# Mutating a nanobody against a DUF4259 domain-containing protein

The target, a DUF4259 domain-containing protein: MNTPMEATRSAVAQVWQGVLDGTISRDEAHRWAAPWVEGDSGVEDPMTNSGLQHLHGFDLVWVDDARTTVRHGGGGLPAHTRTDVQQAFAAWRTACDSYDADPAGYLRRVKAAALAALSEESR

The starting nanobody, numbered sequentially rather than by an antibody scheme: QVQLQESGGGLVQAGGSLRLSCAASEHTLRLMIMGWFRQAPGKEREFVAAIFWNIDAKYYADSVKGRFTISRDNAKRTQYLQMSSLKPEDTAVYYCAATRYAGNLVDEKGYKYWGQGTQVTVSS

Predicted complex (target, then binder):
Amino acid sequence: MNTPMEATRSAVAQVWQGVLDGTISRDEAHRWAAPWVEGDSGVEDPMTNSGLQHLHGFDLVWVDDARTTVRHGGGGLPAHTRTDVQQAFAAWRTACDSYDADPAGYLRRVKAAALAALSEESR
Amino acid sequence: QVQLQESGGGLVQAGGSLRLSCAASEHTLRLMIMGWFRQAPGKEREFVAAIFWNIDAKYYADSVKGRFTISRDNAKRTQYLQMSSLKPEDTAVYYCAATRYAGNLVDEKGYKYWGQGTQVTVSS
């Protein structure tokens, strides 16, 4: 029987670094995050929740040529390259710092970016 | 328990634009995929677009590619659908849908949570 670790920012960072270092498989990271992502008991810190969501999805693979179906684990084309995982980690660390410095400002910038992305694809 | 609320529907002239929003009520970032489906009168509900929360990937039905754009607000579990160059054929009730789990993103059976729908009407 596994005893889950606490879901903290340092725990998220540890597991994420383990995926990049090869000491934690993507399947292990998914299973570690799943109780908080899939269950009713999340954590209060939104940045920890963001990290858990990332870790939960690193094991996704495409199982069809049209790329309309994903599955957790198994054979298939990984949905995340190692570069994707690495870049997301750096962005998540920066987001944690930005959120802690100015939570309201961070939330405004994230919304503005989402709206801006709607115009960029129109080009 | 996830509740979805669409907004932004309405009446628009052909060639016009609308932006739909869908907000999930949960306090955590626990959704994996959010998407849009639409149902015109007398037709089956059809896939429009989807976005993943933890993959840099978006997917569009062929009928809307190049005209519709989807994005997400990572902090608030809100997705947006920008509809441009609208045609009368786009007239439908638009439904926000979501799932926490992996699945077939174009099949409505792959989505567990649904909004109540917002009407979009495109007049000629």

All structures and binding outcomes here are computed predictions, not measurements.

## CDR1 and its neighbouring loops

Is p.Met32Leu, in the nanobody's CDR1, a gain or a loss for binding?

Prediction: Seemingly a gain. Met32 rests against target Leu60, whereas Leu32 only grazes it, so the contacts do not explain the improvement. Leucine stays hydrophobic but is less flexible, which may suit the loop. This mutant becomes the parent, the best design so far and the base for further mutations.

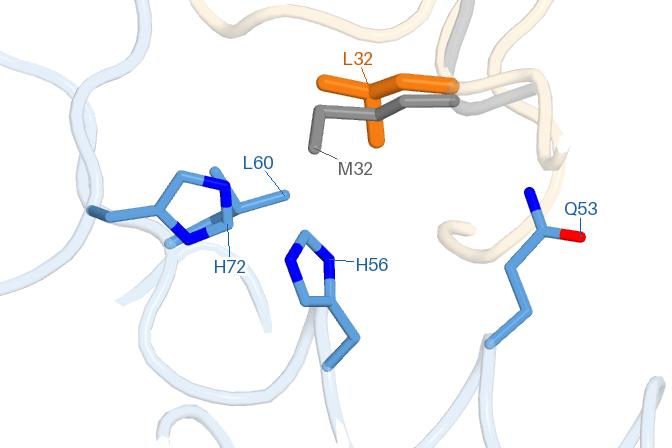
p.Met32Leu near target Gln53, His56, Leu60 and His72, with the old side chain gray, the new one orange and target residues blue. Here and below, any dashes link polar atoms that lie close in one sampled model; the text counts only contacts that most of the models share.

Does p.Leu32Gln + p.Ile55Lys improve binding?

Prediction: No, it makes binding far worse. In the parent, Leu32 brushes target Leu60, and Ile55 in CDR2 lies against target His80. The mutant cannot be placed reliably on the target. Both mutations make a hydrophobic position polar, and either could be responsible.

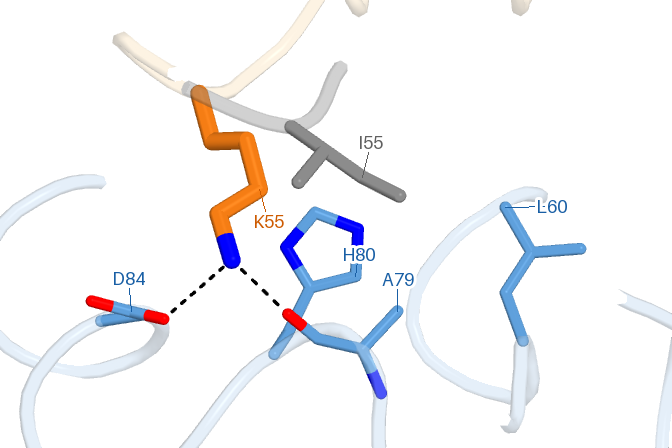
p.Ile55Lys beside target Leu60, Ala79, His80 and Asp84.

Could you say whether p.Arg30Val + p.Leu105Gln is a favourable change?

Prediction: No, it is strongly unfavourable. The nanobody adopts a different pose. Arg30 meets target Val37 and Gln53, but Val30 keeps only Gln53. In CDR3, Leu105 lies against target Trp62 and Thr68 and shares a backbone hydrogen bond with the latter; Gln105 holds no lasting contact. Losing that hydrophobic packing may contribute.

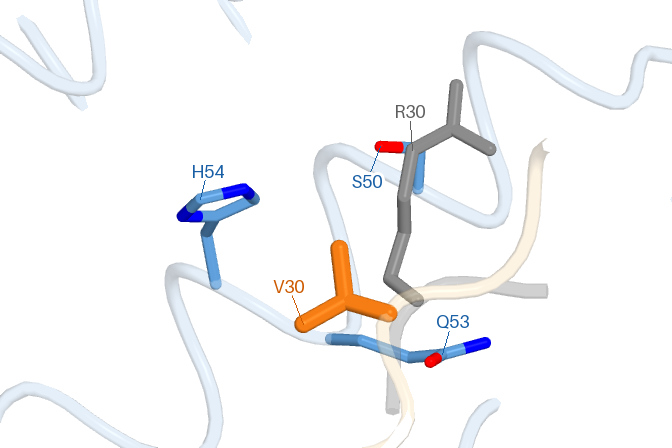
p.Arg30Val near target Ser50, Gln53 and His54, with the parent laid onto the mutant's pose.

Is p.Asn54Met deleterious to binding?

Prediction: Yes, severely. Asn54 in CDR2 hydrogen-bonds to the backbone of target Gln53, and with methionine no dependable pose emerges. A longer, nonpolar side chain is a poor substitute for that amide, suggesting that this site needs a compact polar group.

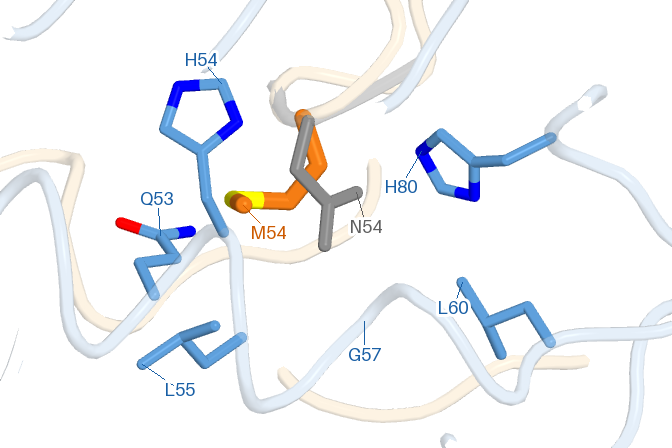
p.Asn54Met laid onto the parent's pose, near target Gln53, His54, Gly57 and His80.

I need a binder at least as good as the parent. Does p.Arg30Tyr + p.Arg100Trp clear that bar?

Prediction: No, it falls far short. The parent's Arg30 touches target Val37 and Gln53, while its Arg100 hydrogen-bonds to the backbone of target Glu38. The mutant's placement is uncertain. Trading two flexible, positive side chains for bulky rings near an acidic residue may cost both fit and charge complementarity.

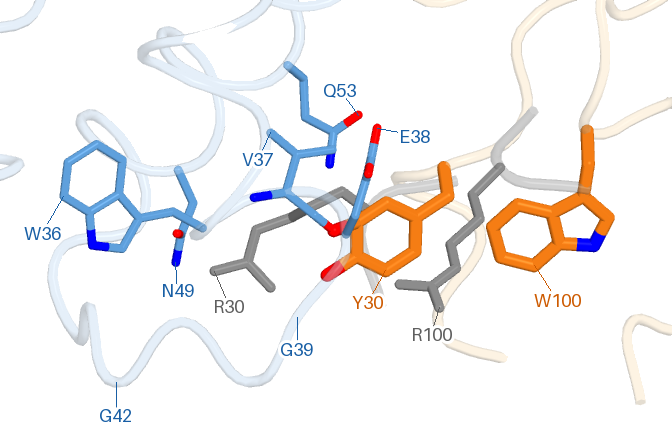
p.Arg30Tyr + p.Arg100Trp near target Trp36, Val37, Glu38 and Gln53.

Would you call p.Ile55Val + p.Tyr59Phe a gain or a loss?

Prediction: Seemingly a large loss. Ile55 and Tyr59 lean on target His80 and Trp62 respectively, and neither replacement keeps a stable contact. The pose shifts, and the nanobody's Phe52 leaves target Val70. Only a methyl group and a hydroxyl are removed, so CDR2 appears sensitive even to conservative trimming.

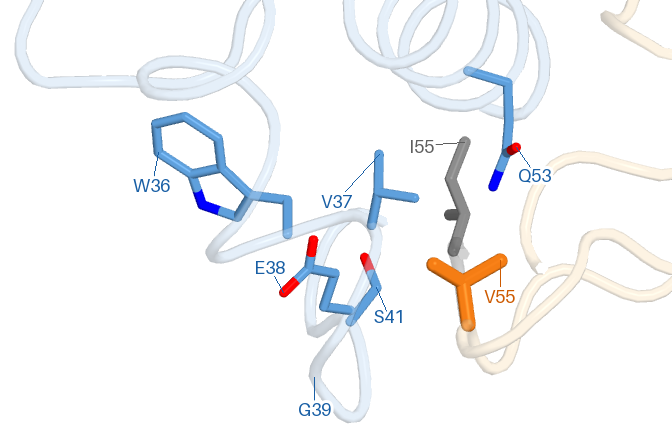
p.Ile55Val near target Trp36, Val37, Glu38 and Gln53, with the parent laid onto the mutant's pose.

Does p.Arg30Gln + p.Leu32Asn strengthen binding?

Prediction: No, it weakens it. Gln30 preserves arginine's contacts with target Val37 and Gln53. Asn32 gives up leucine's light touch on target Leu60 for glancing contacts with Gln53, His56 and His72. Both mutants with a polar amide at position 32 lose ground, hinting at a hydrophobic preference, though neither isolates it.

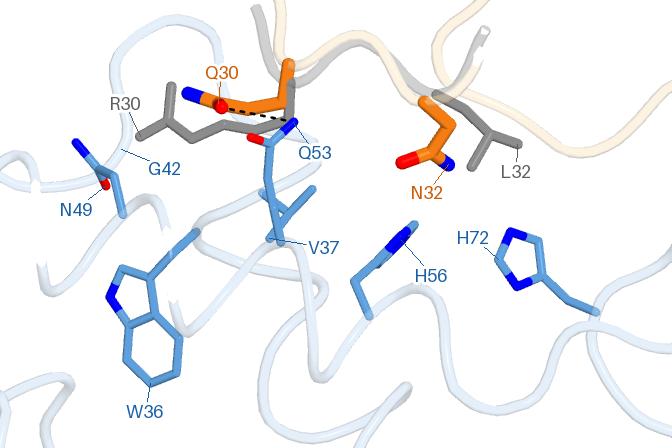
p.Arg30Gln + p.Leu32Asn near target Val37, Gln53, His56 and His72.

Is p.Arg30Asn + p.Asn54Leu favourable for binding?

Prediction: No, highly unfavourable. No trustworthy pose replaces the parent's, in which Arg30 meets target Val37 and Gln53 and Asn54 bonds to the Gln53 backbone. Leucine, like methionine, lacks the polar group for that bond, a plausible cause even though position 30 changes too.

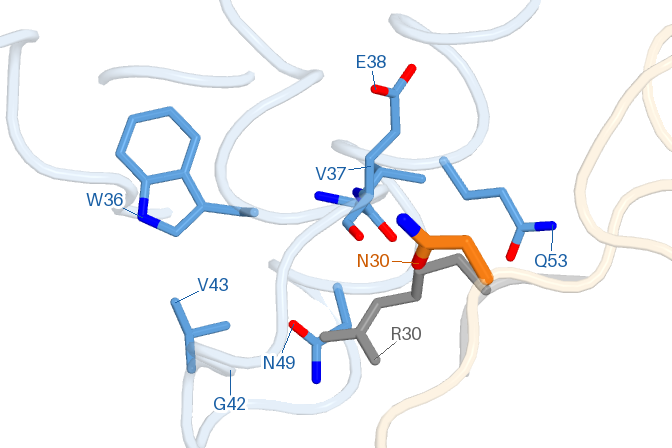
p.Arg30Asn laid onto the parent's pose, near target Val37, Glu38, Asn49 and Gln53.

## CDR3 and CDR1, by the target's strands and helices

Does p.Ala102Pro harm binding?

Prediction: Yes, greatly. Ala102 sits against target Val70 and Arg71, in a strand. In the mutant's shifted pose, the Pro102 backbone bonds to target Ser50 instead, and framework Ser71 stops packing against target Ala114. Proline's rigid ring may keep CDR3 from lying along the strand.

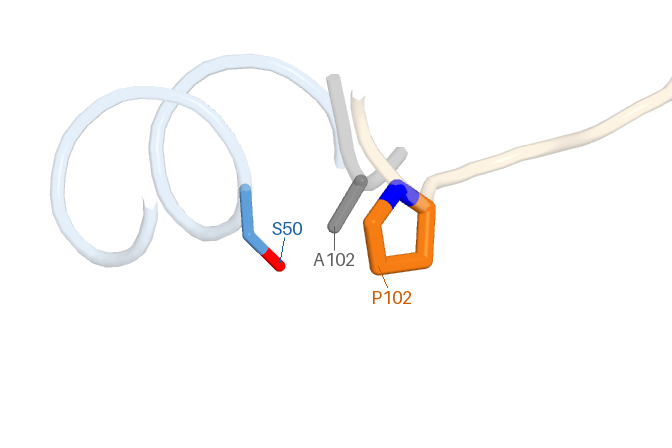
p.Ala102Pro beside target Ser50, with the parent laid onto the mutant's pose.

Is p.Arg30Asn + p.Tyr101Glu at least as good as the parent?

Prediction: Yes, and it surpasses it. Asn30 keeps target Val37 but releases Gln53, while position 101 has no persistent contact before or after. The new contacts appear in CDR2: Phe52 reaches target His80, and Asn54 meets target Gly57 and hydrogen-bonds to His80. The benefit seems indirect and cannot be assigned to either mutation. Tolerance of Asn30 also points to Leu54 as the earlier pair's problem. Both new mutations join the parent.

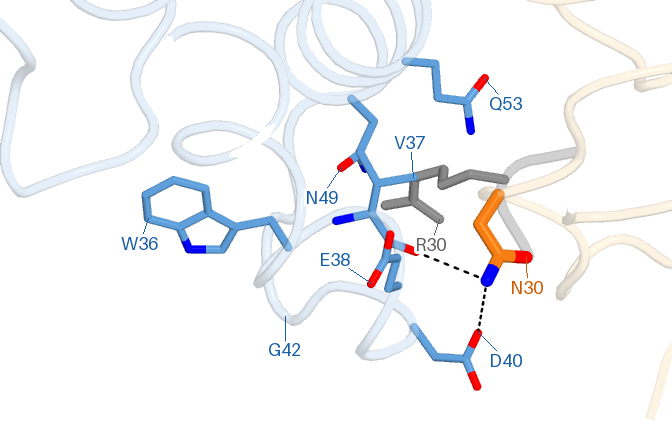
p.Arg30Asn near target Trp36, Val37, Glu38 and Gln53.

## The loops around target Trp62, Val70 and His80

In your view, is p.Leu31Ile + p.Ala57Asn a gain or a loss?

Prediction: Seemingly a gain. Neither old residue engages the target consistently in the parent. Now the Ile31 backbone hydrogen-bonds to target Gln53, and Asn57 bonds to target His80, as alanine's methyl group cannot. Nanobody Phe52 and Asn54 also gain packing against target Ala79 and His80 respectively. Either mutation may contribute, and both are carried forward.

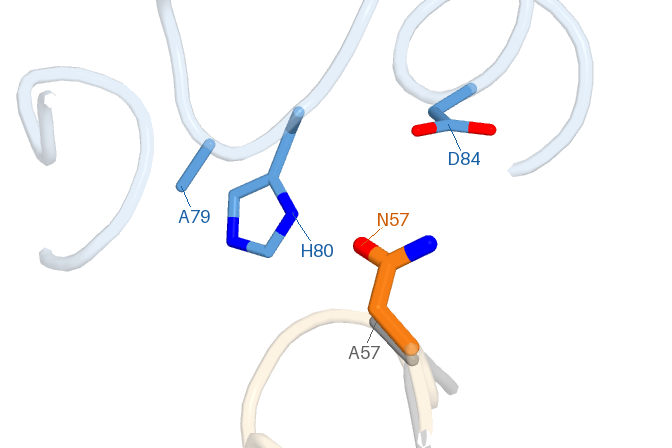
p.Ala57Asn beside target Ala79, His80 and Asp84.

Does p.Ile33Leu + p.Leu105Ile improve binding?

Prediction: No, it is roughly neutral. Position 33 loses a faint contact with target Val70, and nanobody Phe52 slips off target Ala79. Ile105 retains leucine's packing against target Trp62 and its backbone bond to Thr68, so either hydrophobic isomer appears to serve. The parent stays unchanged.

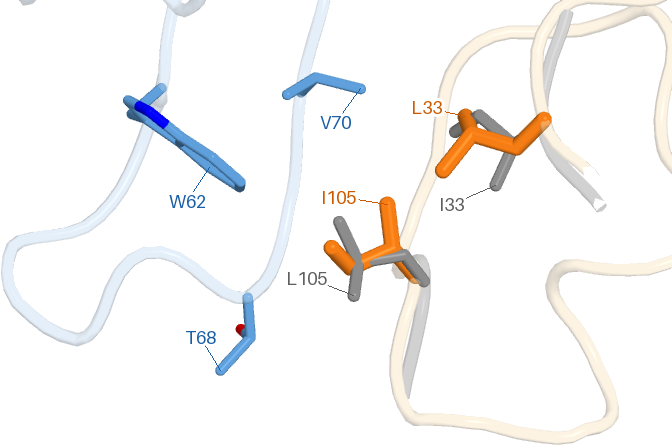
p.Ile33Leu + p.Leu105Ile near target Trp62, Thr68 and Val70.

Could you say whether p.Phe52Tyr + p.Gly103Asp favours binding?

Prediction: No, it is very unfavourable. Phe52 nestles among target Leu60, Trp62, Val70, Ala79 and His80, and Gly103 pairs backbone to backbone with Val70. The mutant sits differently, with neither new residue holding on to the target. Both add bulk and polarity at a largely hydrophobic patch that may have little room for them.

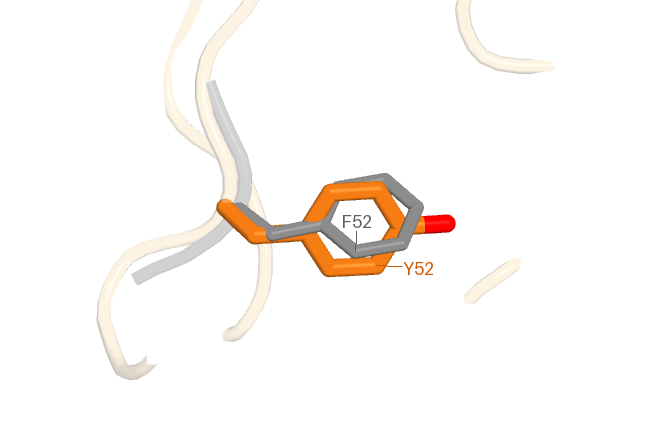
p.Phe52Tyr with the parent laid onto the mutant's pose and no target residue close enough to draw.

Is p.Phe52Tyr deleterious on its own?

Prediction: Yes, though less so than the pair. Tyr52 keeps target Trp62 and Val70 and bonds to the Thr68 backbone, but leaves Leu60, Ala79 and His80. Nanobody Asn57 and Tyr59 pick up target Trp62 and Thr68, while Asn54 loses its bonds to target His54 and its contact with Gly57. Accommodating the hydroxyl seems to unseat CDR2. The pair's larger loss suggests that Asp103 adds harm.

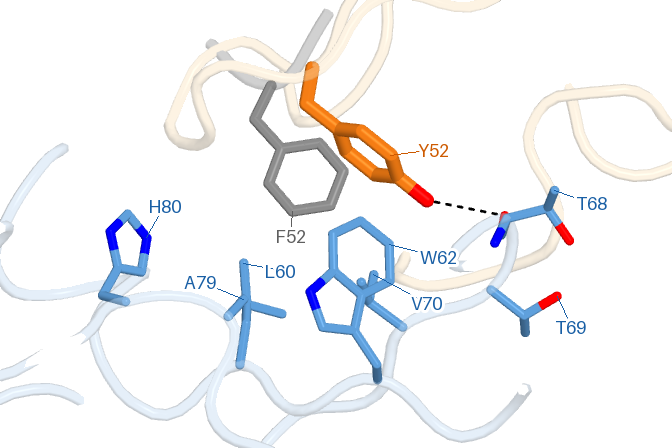
p.Phe52Tyr among target Leu60, Trp62, Thr68, Val70 and His80.

With the parent as the bar, does p.Asn54Glu clear it?

Prediction: No, it falls short. Asn54 fits against target His54, Gly57 and His80, hydrogen-bonding to both histidines; Glu54 merely rests against target Gln53. Nanobody Phe52 loses target Ala79 and His80, and Ile55 loses target Asp84, although Tyr59 gains target Thr68. Polarity alone seems insufficient: glutamate is probably too long, or its charge unwelcome.

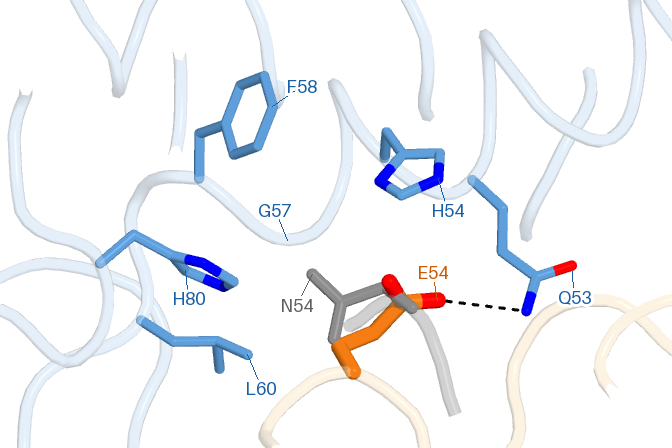
p.Asn54Glu near target Gln53, His54, Gly57 and His80.

Is p.Trp53Leu + p.Asn54Ser a gain or a loss?

Prediction: Seemingly neither; a wash. Leu53, like the tryptophan it replaces, only skims target Gln53. Ser54 keeps most of asparagine's interactions, including its own backbone's bond to target His54, the contact with Gly57 and the bond to His80. Framework Ala75 also reaches target Tyr106. This fits a preference for a small polar residue at nanobody position 54. Neither mutation is kept.

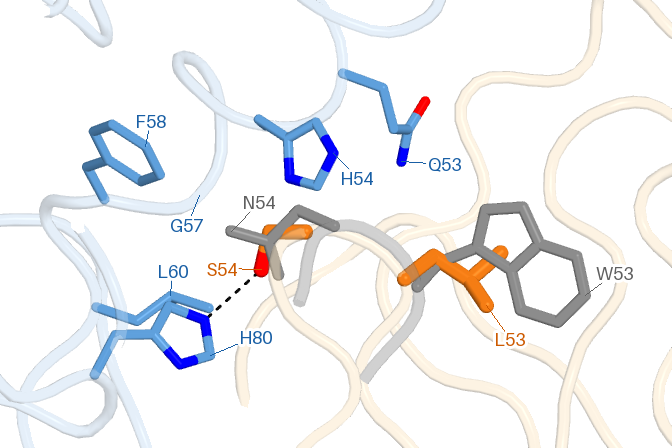
p.Trp53Leu + p.Asn54Ser near target Gln53, His54, Gly57 and His80.

## CDR3 along target Thr68 to Arg71

Does p.Ile31Leu + p.Leu105Tyr make binding better?

Prediction: No, it stays about the same. Leu31 keeps the backbone bond to target Gln53. Tyr105 preserves leucine's contact with target Trp62 and backbone bond to Thr68, adding packing against Arg67 and Thr68 and a bond to the Arg67 backbone. Nanobody Trp53 settles against target Gln53, while Phe52 loses target Ala79. The added contacts bring no net benefit, and the parent stands.

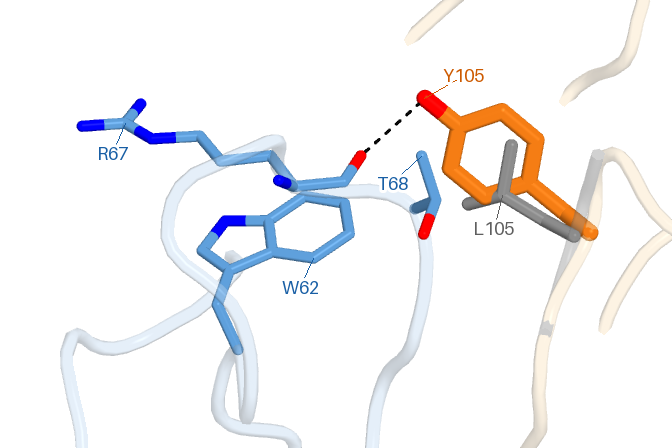
p.Leu105Tyr beside target Trp62, Arg67 and Thr68.

Would you say p.Ala102Tyr + p.Val106Phe is a favourable change?

Prediction: No, unfavourable. Position 102 still meets target Val70 and Arg71, position 106 still meets target Thr68, and nanobody Trp53 gains packing against target Gln53. These contacts do not account for the loss. The larger rings find no new partners and may simply crowd the loop.

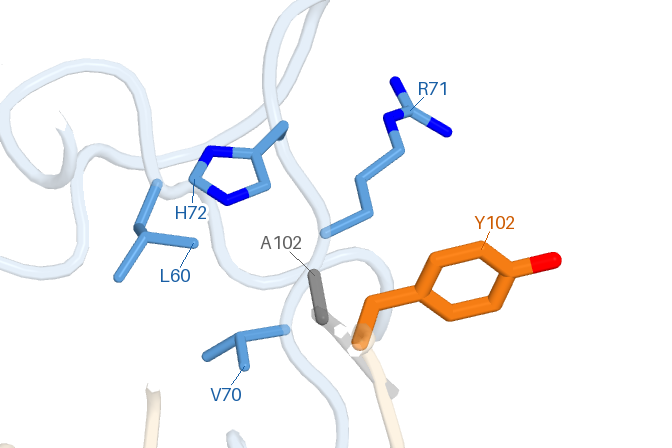
p.Ala102Tyr near target Leu60, Val70, Arg71 and His72.

## The whole interface

The best design carries p.Arg30Asn + p.Leu31Ile + p.Met32Leu + p.Ala57Asn + p.Tyr101Glu. It is predicted to bind far better than the starting nanobody, with a confidently modelled interface.

Its sequence: QVQLQESGGGLVQAGGSLRLSCAASEHTLNILIMGWFRQAPGKEREFVAAIFWNIDNKYYADSVKGRFTISRDNAKRTQYLQMSSLKPEDTAVYYCAATREAGNLVDEKGYKYWGQGTQVTVSS

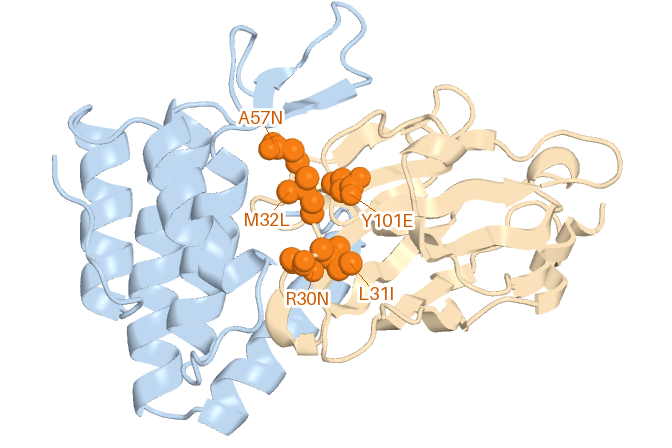
The final complex, with the target pale blue, the nanobody pale orange and side chains that differ from the start as orange spheres.

The predictions favour a closely fitted CDR2. Phenylalanine suits position 52, amid target Leu60, Trp62 and Val70. Position 54 wants a small hydrogen-bonding residue, asparagine or apparently serine, which joins Asn57 in bonding to target His80. Ile55 supplies hydrophobic bulk against target Phe58, His80, Asp84, Val85 and Ala88, and Tyr59 lies against target Trp62.

In CDR1, they favour Leu32 beside target Leu60, with Asn30 against target Val37 and the backbone bonding to target Gln53. In CDR3, they favour small Ala102 and Gly103 along target Val70, and leucine, isoleucine or tyrosine at 105 against target Trp62. Framework Arg19, Thr69, Ser71, Asp73, Tyr80 and Gln82 cover the target's helical stretch from Val110 to Leu118, though their preferences are untested.

The predictions argue against long or nonpolar side chains at nanobody position 54, tyrosine at 52 and proline at 102. Less certainly, since the evidence comes from paired mutations, they discourage polar amides at 32 or 105, lysine or valine at 55, aspartate at 103, and aromatic rings at 102 and 106.